# Side-chain replacements in a minibinder against an FHA domain-containing protein

The target was an FHA domain-containing protein from Acidimicrobiales.

Target sequence, possibly a single domain of the protein: MPATYSVVVDRSVDLDEVELDDLGVEQRLSSSHALVRTELTQSELYHDIKWRLPDGTSLFVGRLADTPKMKGQRPGSVAWSRRHVTAQDQE

Starting minibinder sequence: NIKYDEEEVLALYPMFMDWARKQGISEAHGEITFRLLLRIAVRNYKKDGGKRTFEEILREIVEDFMRD

Here is the predicted structure of the unmutated complex.
């Protein structure tokens, strides 16, 4: 089952320069934060992204259980999250 | 075309699949995951500028995956 993950990197790293769209559908929330909906497991997603980043970059990948609340993110972020994040994939 | 030591790559696959089996990962899923690790290695090898062999990069990526 696909799931949506929050991906956060060190503020000194510009995630906009890192391609993510081959991993799934993605939305950039800021220059250090993206959401990715993917068929990959959390571990697979984490490790694929890890090897796209400069050595030593802090990386956080966490599965979203529900549509997140947000303020001040890039245009379209709220609409994207409503389309691609559901309350704890309740199948 | 990437030149690499086939014997070293061939050794990594069964080692990884043994680990995956011990983790309760199905054979089918383990194969999918190993293909992902190969793709990551190819991508990193293309960016490496010849600093490391493909086998060195692949081993690092596979071992890192198995660590967690």
């Amino acid at each position: 089952m696909p799931a949506t993950y929050s991906v956060v990197v060190d503020r000194s790293v510009d995630l906009d320069e890192v391609e993510l769209d081959d991993l799934g559908v993605e939305q950039r929330l800021s220059s250090s934060h993206a959401l990715v909906r993917t068929e990959l497991t959390q571990s697979e997603l984490y490790h694929d992204i890890k090897w796209r980043l400069p050595d030593g970059t802090s990386l956080f990948v966490g599965r979203l259980a529900d549509t997140p609340k947000m303020k001040g993110q890039r245009p379209g972020s709220v609409a994207w999250s409503r389309r691609h994040v559901t309350a704890q994939d309740q199948e | 075309n990437i030149k690499y030591d086939e014997e070293e790559v061939l050794a990594l696959y069964p080692m990884f699949m043994d680990w995956a089996r011990k983790q309760g990962i199905s054979e089918a899923h383990g194969e999918i995951t190993f293909r992902l690790l190969l793709r990551i290695a190819v991508r990193n090898y293309k960016k490496d500028g010849g600093k490391r062999t493909f086998e060195e990069i692949l081993r690092e990526i596979v071992e890192d995956f198995m660590r967690d």

None of these binders was made or assayed; all structures and binding effects are computed predictions.

## 1. Ile40 to Ala

Introduced into the binder, Ile40 to Ala left the predicted affinity about the same. On the binder's second helix, Ile40 had rested against target Asp48 and Trp51, whereas alanine only grazed Trp51. Binder Arg43 lost its hydrogen bond to the backbone of target Asp48, but binder Leu36 gained packing against target Leu40 and Asp48, as did binder His29 against target Glu44. These gains may have offset the losses. The starting design remained the reference, the best design so far and the basis for the next mutant.

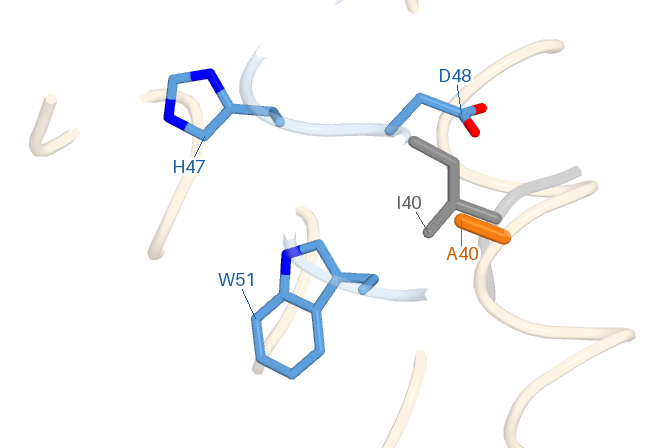
Ile40 to Ala, with the old side chain in gray, the new one in orange, and target His47, Asp48 and Trp51 in blue. Here and below, any dashes link polar atoms that lie close in one sampled model; a bond that most other predictions lack is treated as absent in the text.

## 2. Thr33 to Arg and Leu36 to Lys

The mutant combining Thr33 to Arg with Leu36 to Lys showed a large loss in computed affinity. In the reference, both second-helix residues met target Glu44, Thr33 through a hydrogen bond and Leu36 through packing. The mutant could not be placed reliably on the target. Positive charge near an acidic residue was apparently not enough, although neither replacement could be blamed individually.

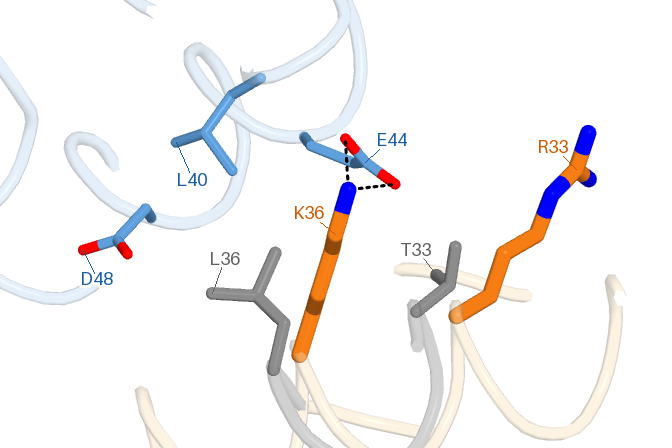
Thr33 to Arg and Leu36 to Lys, with target Leu40, Glu44 and Asp48.

## 3. Tyr13 to Lys and Phe65 to Tyr

For predicted binding, Tyr13 to Lys together with Phe65 to Tyr was beneficial. Position 13, on the binder's first helix, had no lasting contact with the target before or after. On the third helix, Tyr65 lay against target Ser43, Glu44 and His47, just as phenylalanine had. The contacts therefore did not explain the gain or show which replacement supplied it. Both were carried forward in the new reference.

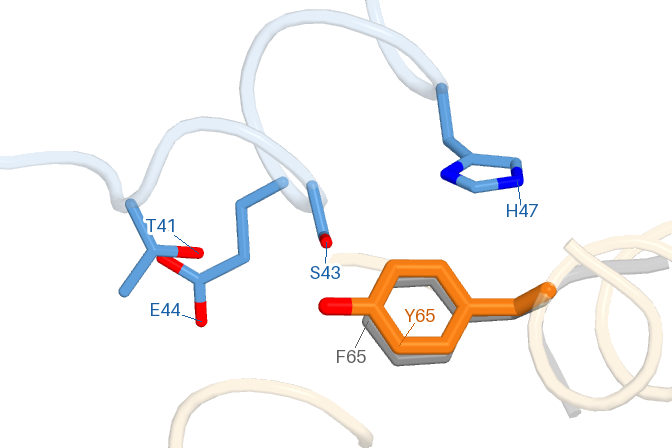
Phe65 to Tyr, with target Thr41, Ser43, Glu44 and His47.

## 4. Ile40 to Lys

In models of the complex, the Ile40 to Lys mutant bound far less favorably than the reference. Isoleucine had packed against target Asp48 and Trp51; with lysine, no dependable binding arrangement emerged. Since alanine had been tolerated, the likely difficulty was fitting a long, charged side chain into this site, more than losing the isoleucine.

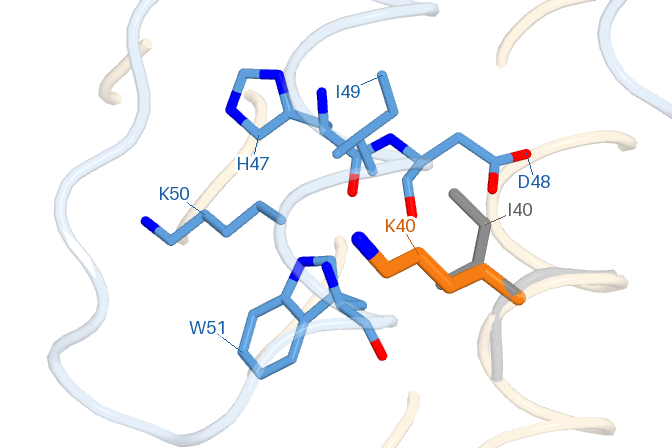
Ile40 to Lys, overlaid on the earlier design's pose, with target His47, Asp48, Ile49, Lys50 and Trp51.

## 5. Asp64 to Arg

Asp64 to Arg was predicted to leave the binder much less able to bind. Asp64, on the third helix, had formed a salt bridge with target Lys50 and touched target Trp51. The mutant's position on the target was uncertain. Reversing the charge plausibly turned attraction to Lys50 into repulsion.

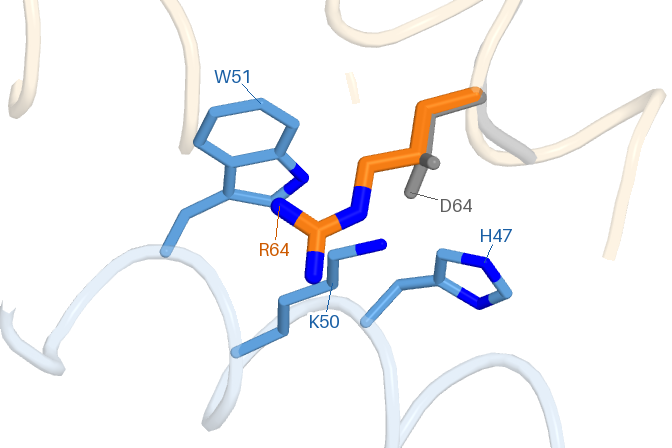
Asp64 to Arg, overlaid on the earlier design's pose, with target His47, Lys50 and Trp51.

## 6. Ile61 to Leu

Placed in the binder's third helix, Ile61 to Leu severely compromised the predicted affinity. Ile61 had leaned on target Trp51, and the mutant yielded no well-defined complex. Leucine matches isoleucine in size and is similarly nonpolar but branches farther from the backbone, which suggested that shape mattered beside the indole ring.

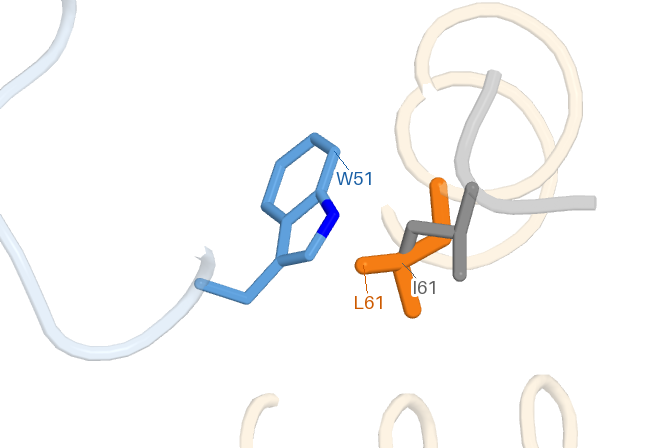
Ile61 to Leu, with target Trp51.

## 7. Arg43 to Pro

Modelled against the target, the Arg43 to Pro mutant showed a large loss in affinity. From the second helix, Arg43 had made a salt bridge with target Asp48 and a hydrogen bond to its backbone, while lying against target Arg52 despite their like charges. Proline kept no steady contact. Losing the hold on Asp48 was a probable cause, and proline may also have strained the helix.

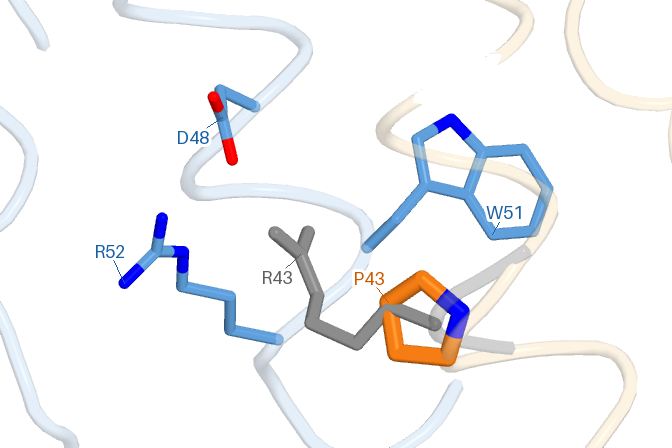
Arg43 to Pro, with target Asp48, Trp51 and Arg52.

## 8. Leu36 to Ser

Leu36 to Ser was very harmful to predicted binding. Serine still touched target Glu44, as leucine had, but that glutamate lost its hydrogen bond with binder His29 and its packing with binder Thr33 and Tyr65. A side chain this short may have been unable to support the surrounding contacts.

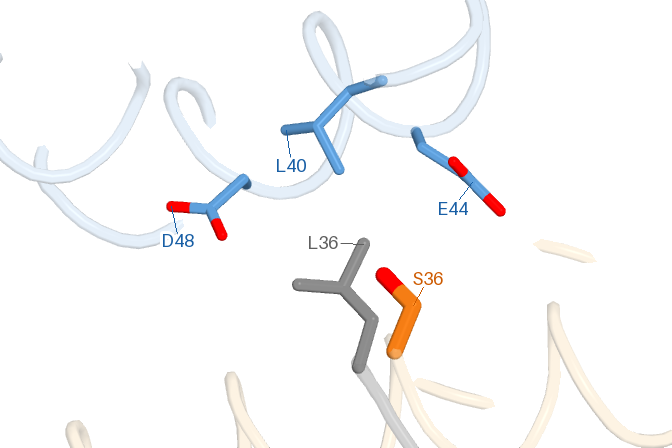
Leu36 to Ser, with target Leu40, Glu44 and Asp48.

## 9. Arg43 to Ile

In the computed complex, the Arg43 to Ile mutant bound much less favorably than the reference. Isoleucine retained none of arginine's contacts with target Asp48 and Arg52, and a new hydrogen bond from binder Tyr65 to target Ser43 did not compensate. Because helices accept isoleucine far more readily than proline, the missing arginine contacts seemed the common cause of both losses.

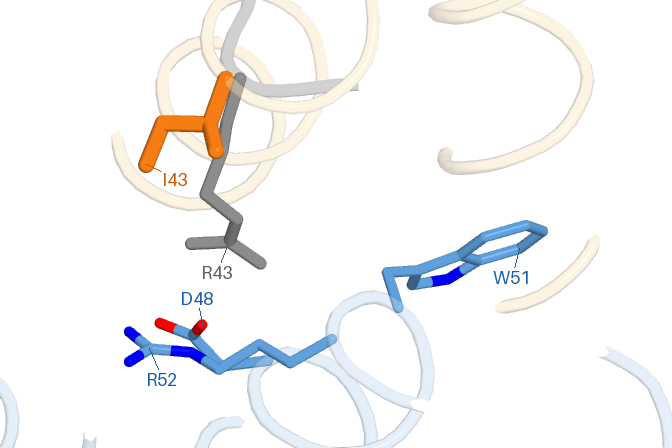
Arg43 to Ile, with target Asp48, Trp51 and Arg52.

## 10. His29 to Phe and Asp68 to Val

His29 to Phe with Asp68 to Val was predicted to leave the binder far less able to engage the target. His29, on the second helix, had hydrogen-bonded to target Glu44, and Asp68, at the binder's end, had touched target His47. Neither new residue held a contact, and binder Thr33 and Tyr65 ceased to pack against Glu44. Phenylalanine's lack of a side-chain hydrogen-bond donor may have contributed, but the two effects could not be separated.

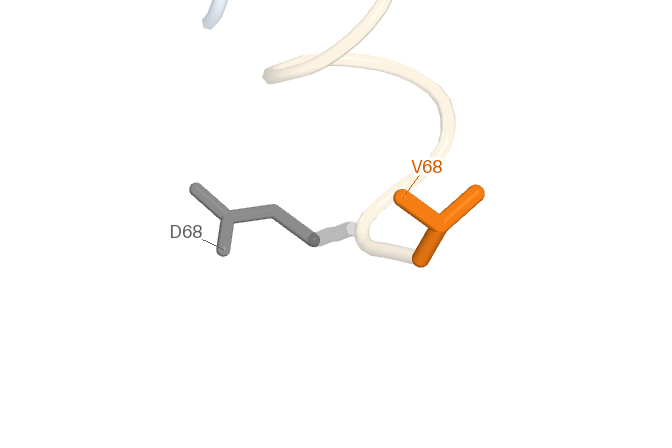
Asp68 to Val, with the old binder overlaid on the new pose and no target residue near enough to be drawn.

## 11. Leu36 to Glu

Introduced into the binder, Leu36 to Glu roughly conserved the predicted affinity. Glutamate kept the packing against target Glu44 and also reached target Leu40 and Asp48, though this brought it near the like charge of Asp48. Glu44 lost its hydrogen bond with binder His29 and its contact with binder Tyr65. The broader packing may have balanced these costs, suggesting that serine's shortcoming had been size more than polarity. The reference kept Leu36.

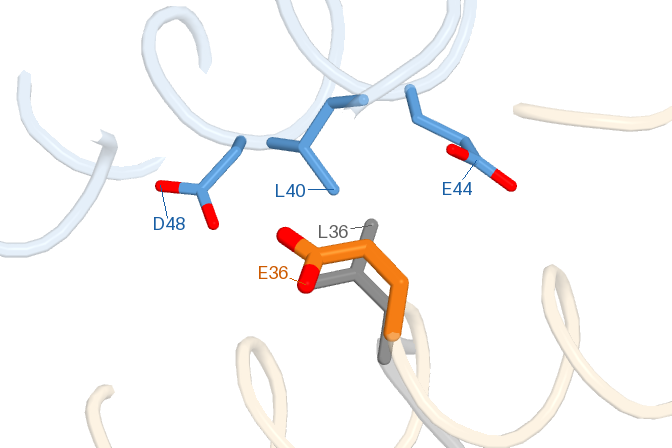
Leu36 to Glu, with target Leu40, Glu44 and Asp48.

## 12. Glu60 to Gln

The Glu60 to Gln mutant showed a steep drop in computed affinity. Glu60, on the third helix, had rested against target Trp51, and the mutant had no reliable placement. That contact did not explain the result, since glutamine has nearly the same shape. The negative charge may have mattered, although no salt bridge had been seen.

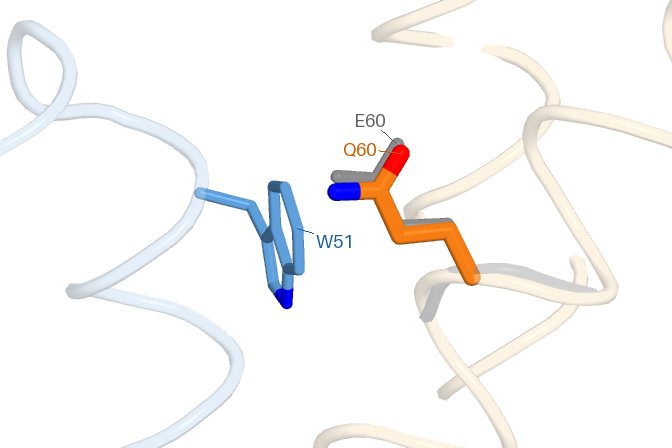
Glu60 to Gln, overlaid on the earlier design's pose, with target Trp51.

## 13. Leu36 to Arg and Ile40 to Tyr

For modelled binding, Leu36 to Arg with Ile40 to Tyr was highly detrimental. The original residues, a helical turn apart, had together covered target Glu44, Asp48 and Trp51. No convincing complex was found for the mutant. Two larger side chains may have crowded the interface, but either alone could have been responsible.

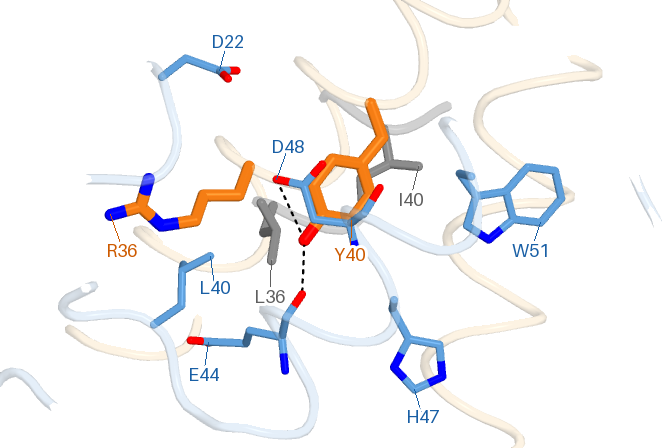
Leu36 to Arg and Ile40 to Tyr, with target residues including Leu40, Glu44, His47, Asp48 and Trp51.

## 14. Asp64 to Gly

In the calculations, the Asp64 to Gly mutant bound far less favorably than the reference. Glycine had no side chain to pair with target Lys50 or meet target Trp51, and the binding geometry was left unresolved. As no positive charge was added this time, the aspartate itself appeared valuable, though glycine could also have loosened the helix.

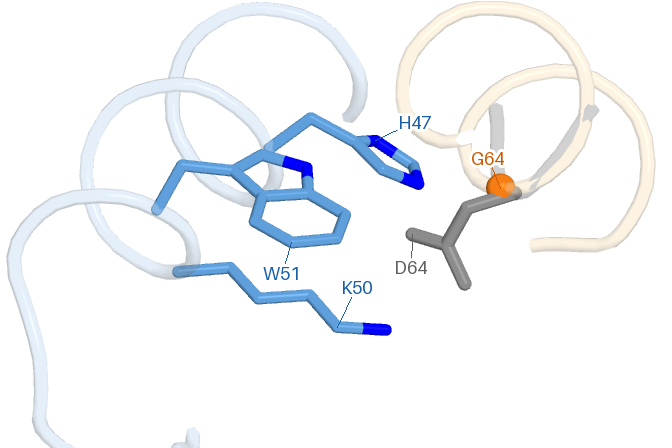
Asp64 to Gly, overlaid on the earlier design's pose, with target His47, Lys50 and Trp51.

## 15. Tyr65 to Leu

Tyr65 to Leu was predicted to weaken the binder's hold on the target greatly. The tyrosine had spanned target Ser43, Glu44 and His47, whereas the mutant could not be positioned with confidence. Both phenylalanine and tyrosine had made those contacts, so this surface probably favored a broad aromatic ring over a smaller, branched group.

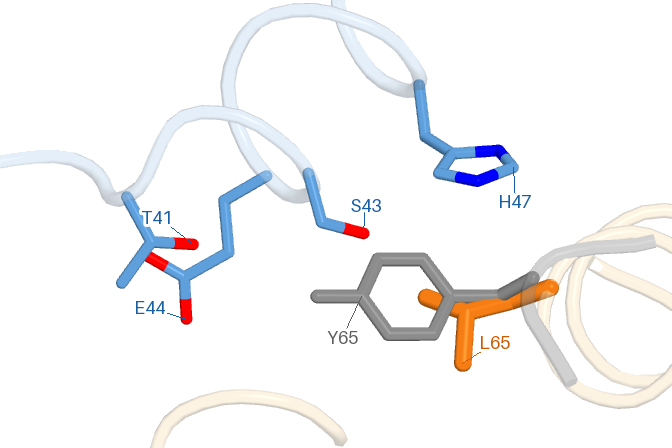
Tyr65 to Leu, with target Thr41, Ser43, Glu44 and His47.

## 16. Ile61 to Val and Tyr65 to Phe

Introduced together, Ile61 to Val and Tyr65 to Phe compromised the predicted affinity. Val61 still met target Trp51, and Phe65 still met target Ser43, Glu44 and His47. Binder Asn44, however, exchanged its hydrogen bond to the Trp51 backbone for simple packing, which may have contributed to the loss. The setback was milder than with leucine at either position, perhaps because the branching at 61 and the ring at 65 survived. It could not be assigned to one replacement.

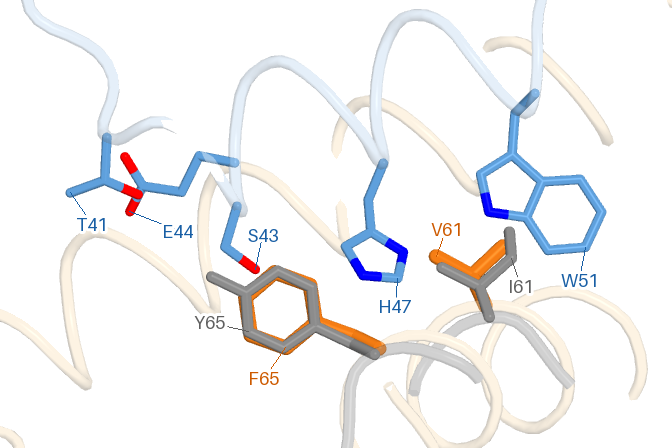
Ile61 to Val and Tyr65 to Phe, with target Thr41, Ser43, Glu44, His47 and Trp51.

## 17. His29 to Arg

Modelled against the target, the His29 to Arg mutant showed a gain in affinity. Where histidine had offered target Glu44 a hydrogen bond, arginine formed a salt bridge and also lay against target Thr41. Its longer reach and dependable positive charge probably suited the glutamate better than a largely neutral histidine did. This mutant became the reference.

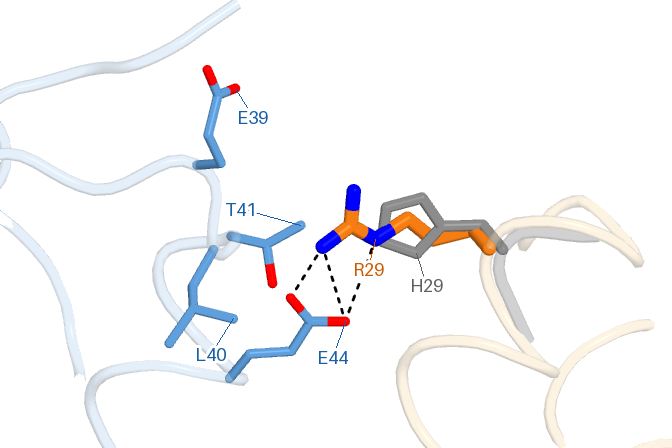
His29 to Arg, with target Glu39, Leu40, Thr41 and Glu44.

## 18. Arg39 to Lys

For predicted binding, Arg39 to Lys was essentially inconsequential. Arg39, on the second helix, had only brushed target Asp48, and lysine made no persistent contact. With the charge preserved at a marginal position, there was presumably little to lose. The reference kept Arg39.

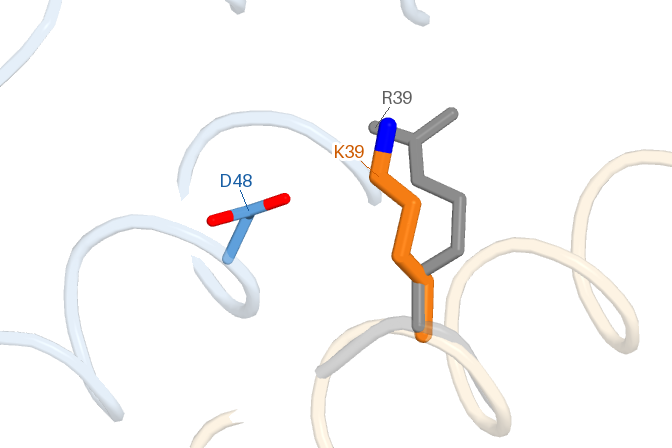
Arg39 to Lys, with target Asp48.

## The final design and what the predictions favored

The best design was mutant 17, which carried Tyr13 to Lys, His29 to Arg and Phe65 to Tyr. It was predicted to bind far better than the starting design, and its interface was modelled with confidence.

Final sequence: NIKYDEEEVLALKPMFMDWARKQGISEARGEITFRLLLRIAVRNYKKDGGKRTFEEILREIVEDYMRD

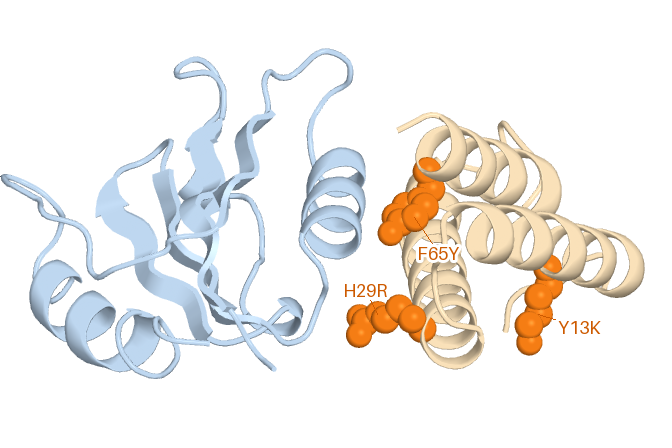
The whole final complex, with the target in pale blue, the binder in pale orange and the side chains that differ from the start as orange spheres.

The predictions favored a binder whose second and third helices matched the charges along the target's helical surface from Ser43 to Arg52. Binder Arg29 paired with target Glu44, binder Arg43 with target Asp48, and binder Asp64 with target Lys50. Hydrogen bonds joined binder Thr33, Asn44 and Asp64 to target Glu44, the Trp51 backbone and His47, respectively.

Packing centered on target Trp51, which was surrounded by binder Ile40, Glu60, Ile61 and Asp64. On the binder, the models preferred glutamate at 60, isoleucine at 61 and an aromatic ring at 65. They allowed some latitude elsewhere: leucine or glutamate at 36, arginine or lysine at 39, and isoleucine or alanine at 40.

The changes to avoid in the binder, by these predictions, were removing the charges at 43, 60 or 64, shortening 36 to serine, placing lysine at 40, and putting leucine at 61 or 65. Paired replacements that included a long basic residue at 36 also fared poorly, as did phenylalanine at 29 combined with valine at 68. Within the interface, added positive charge was favored only at binder position 29, where arginine could reach target Glu44 while the neighboring contacts stayed intact.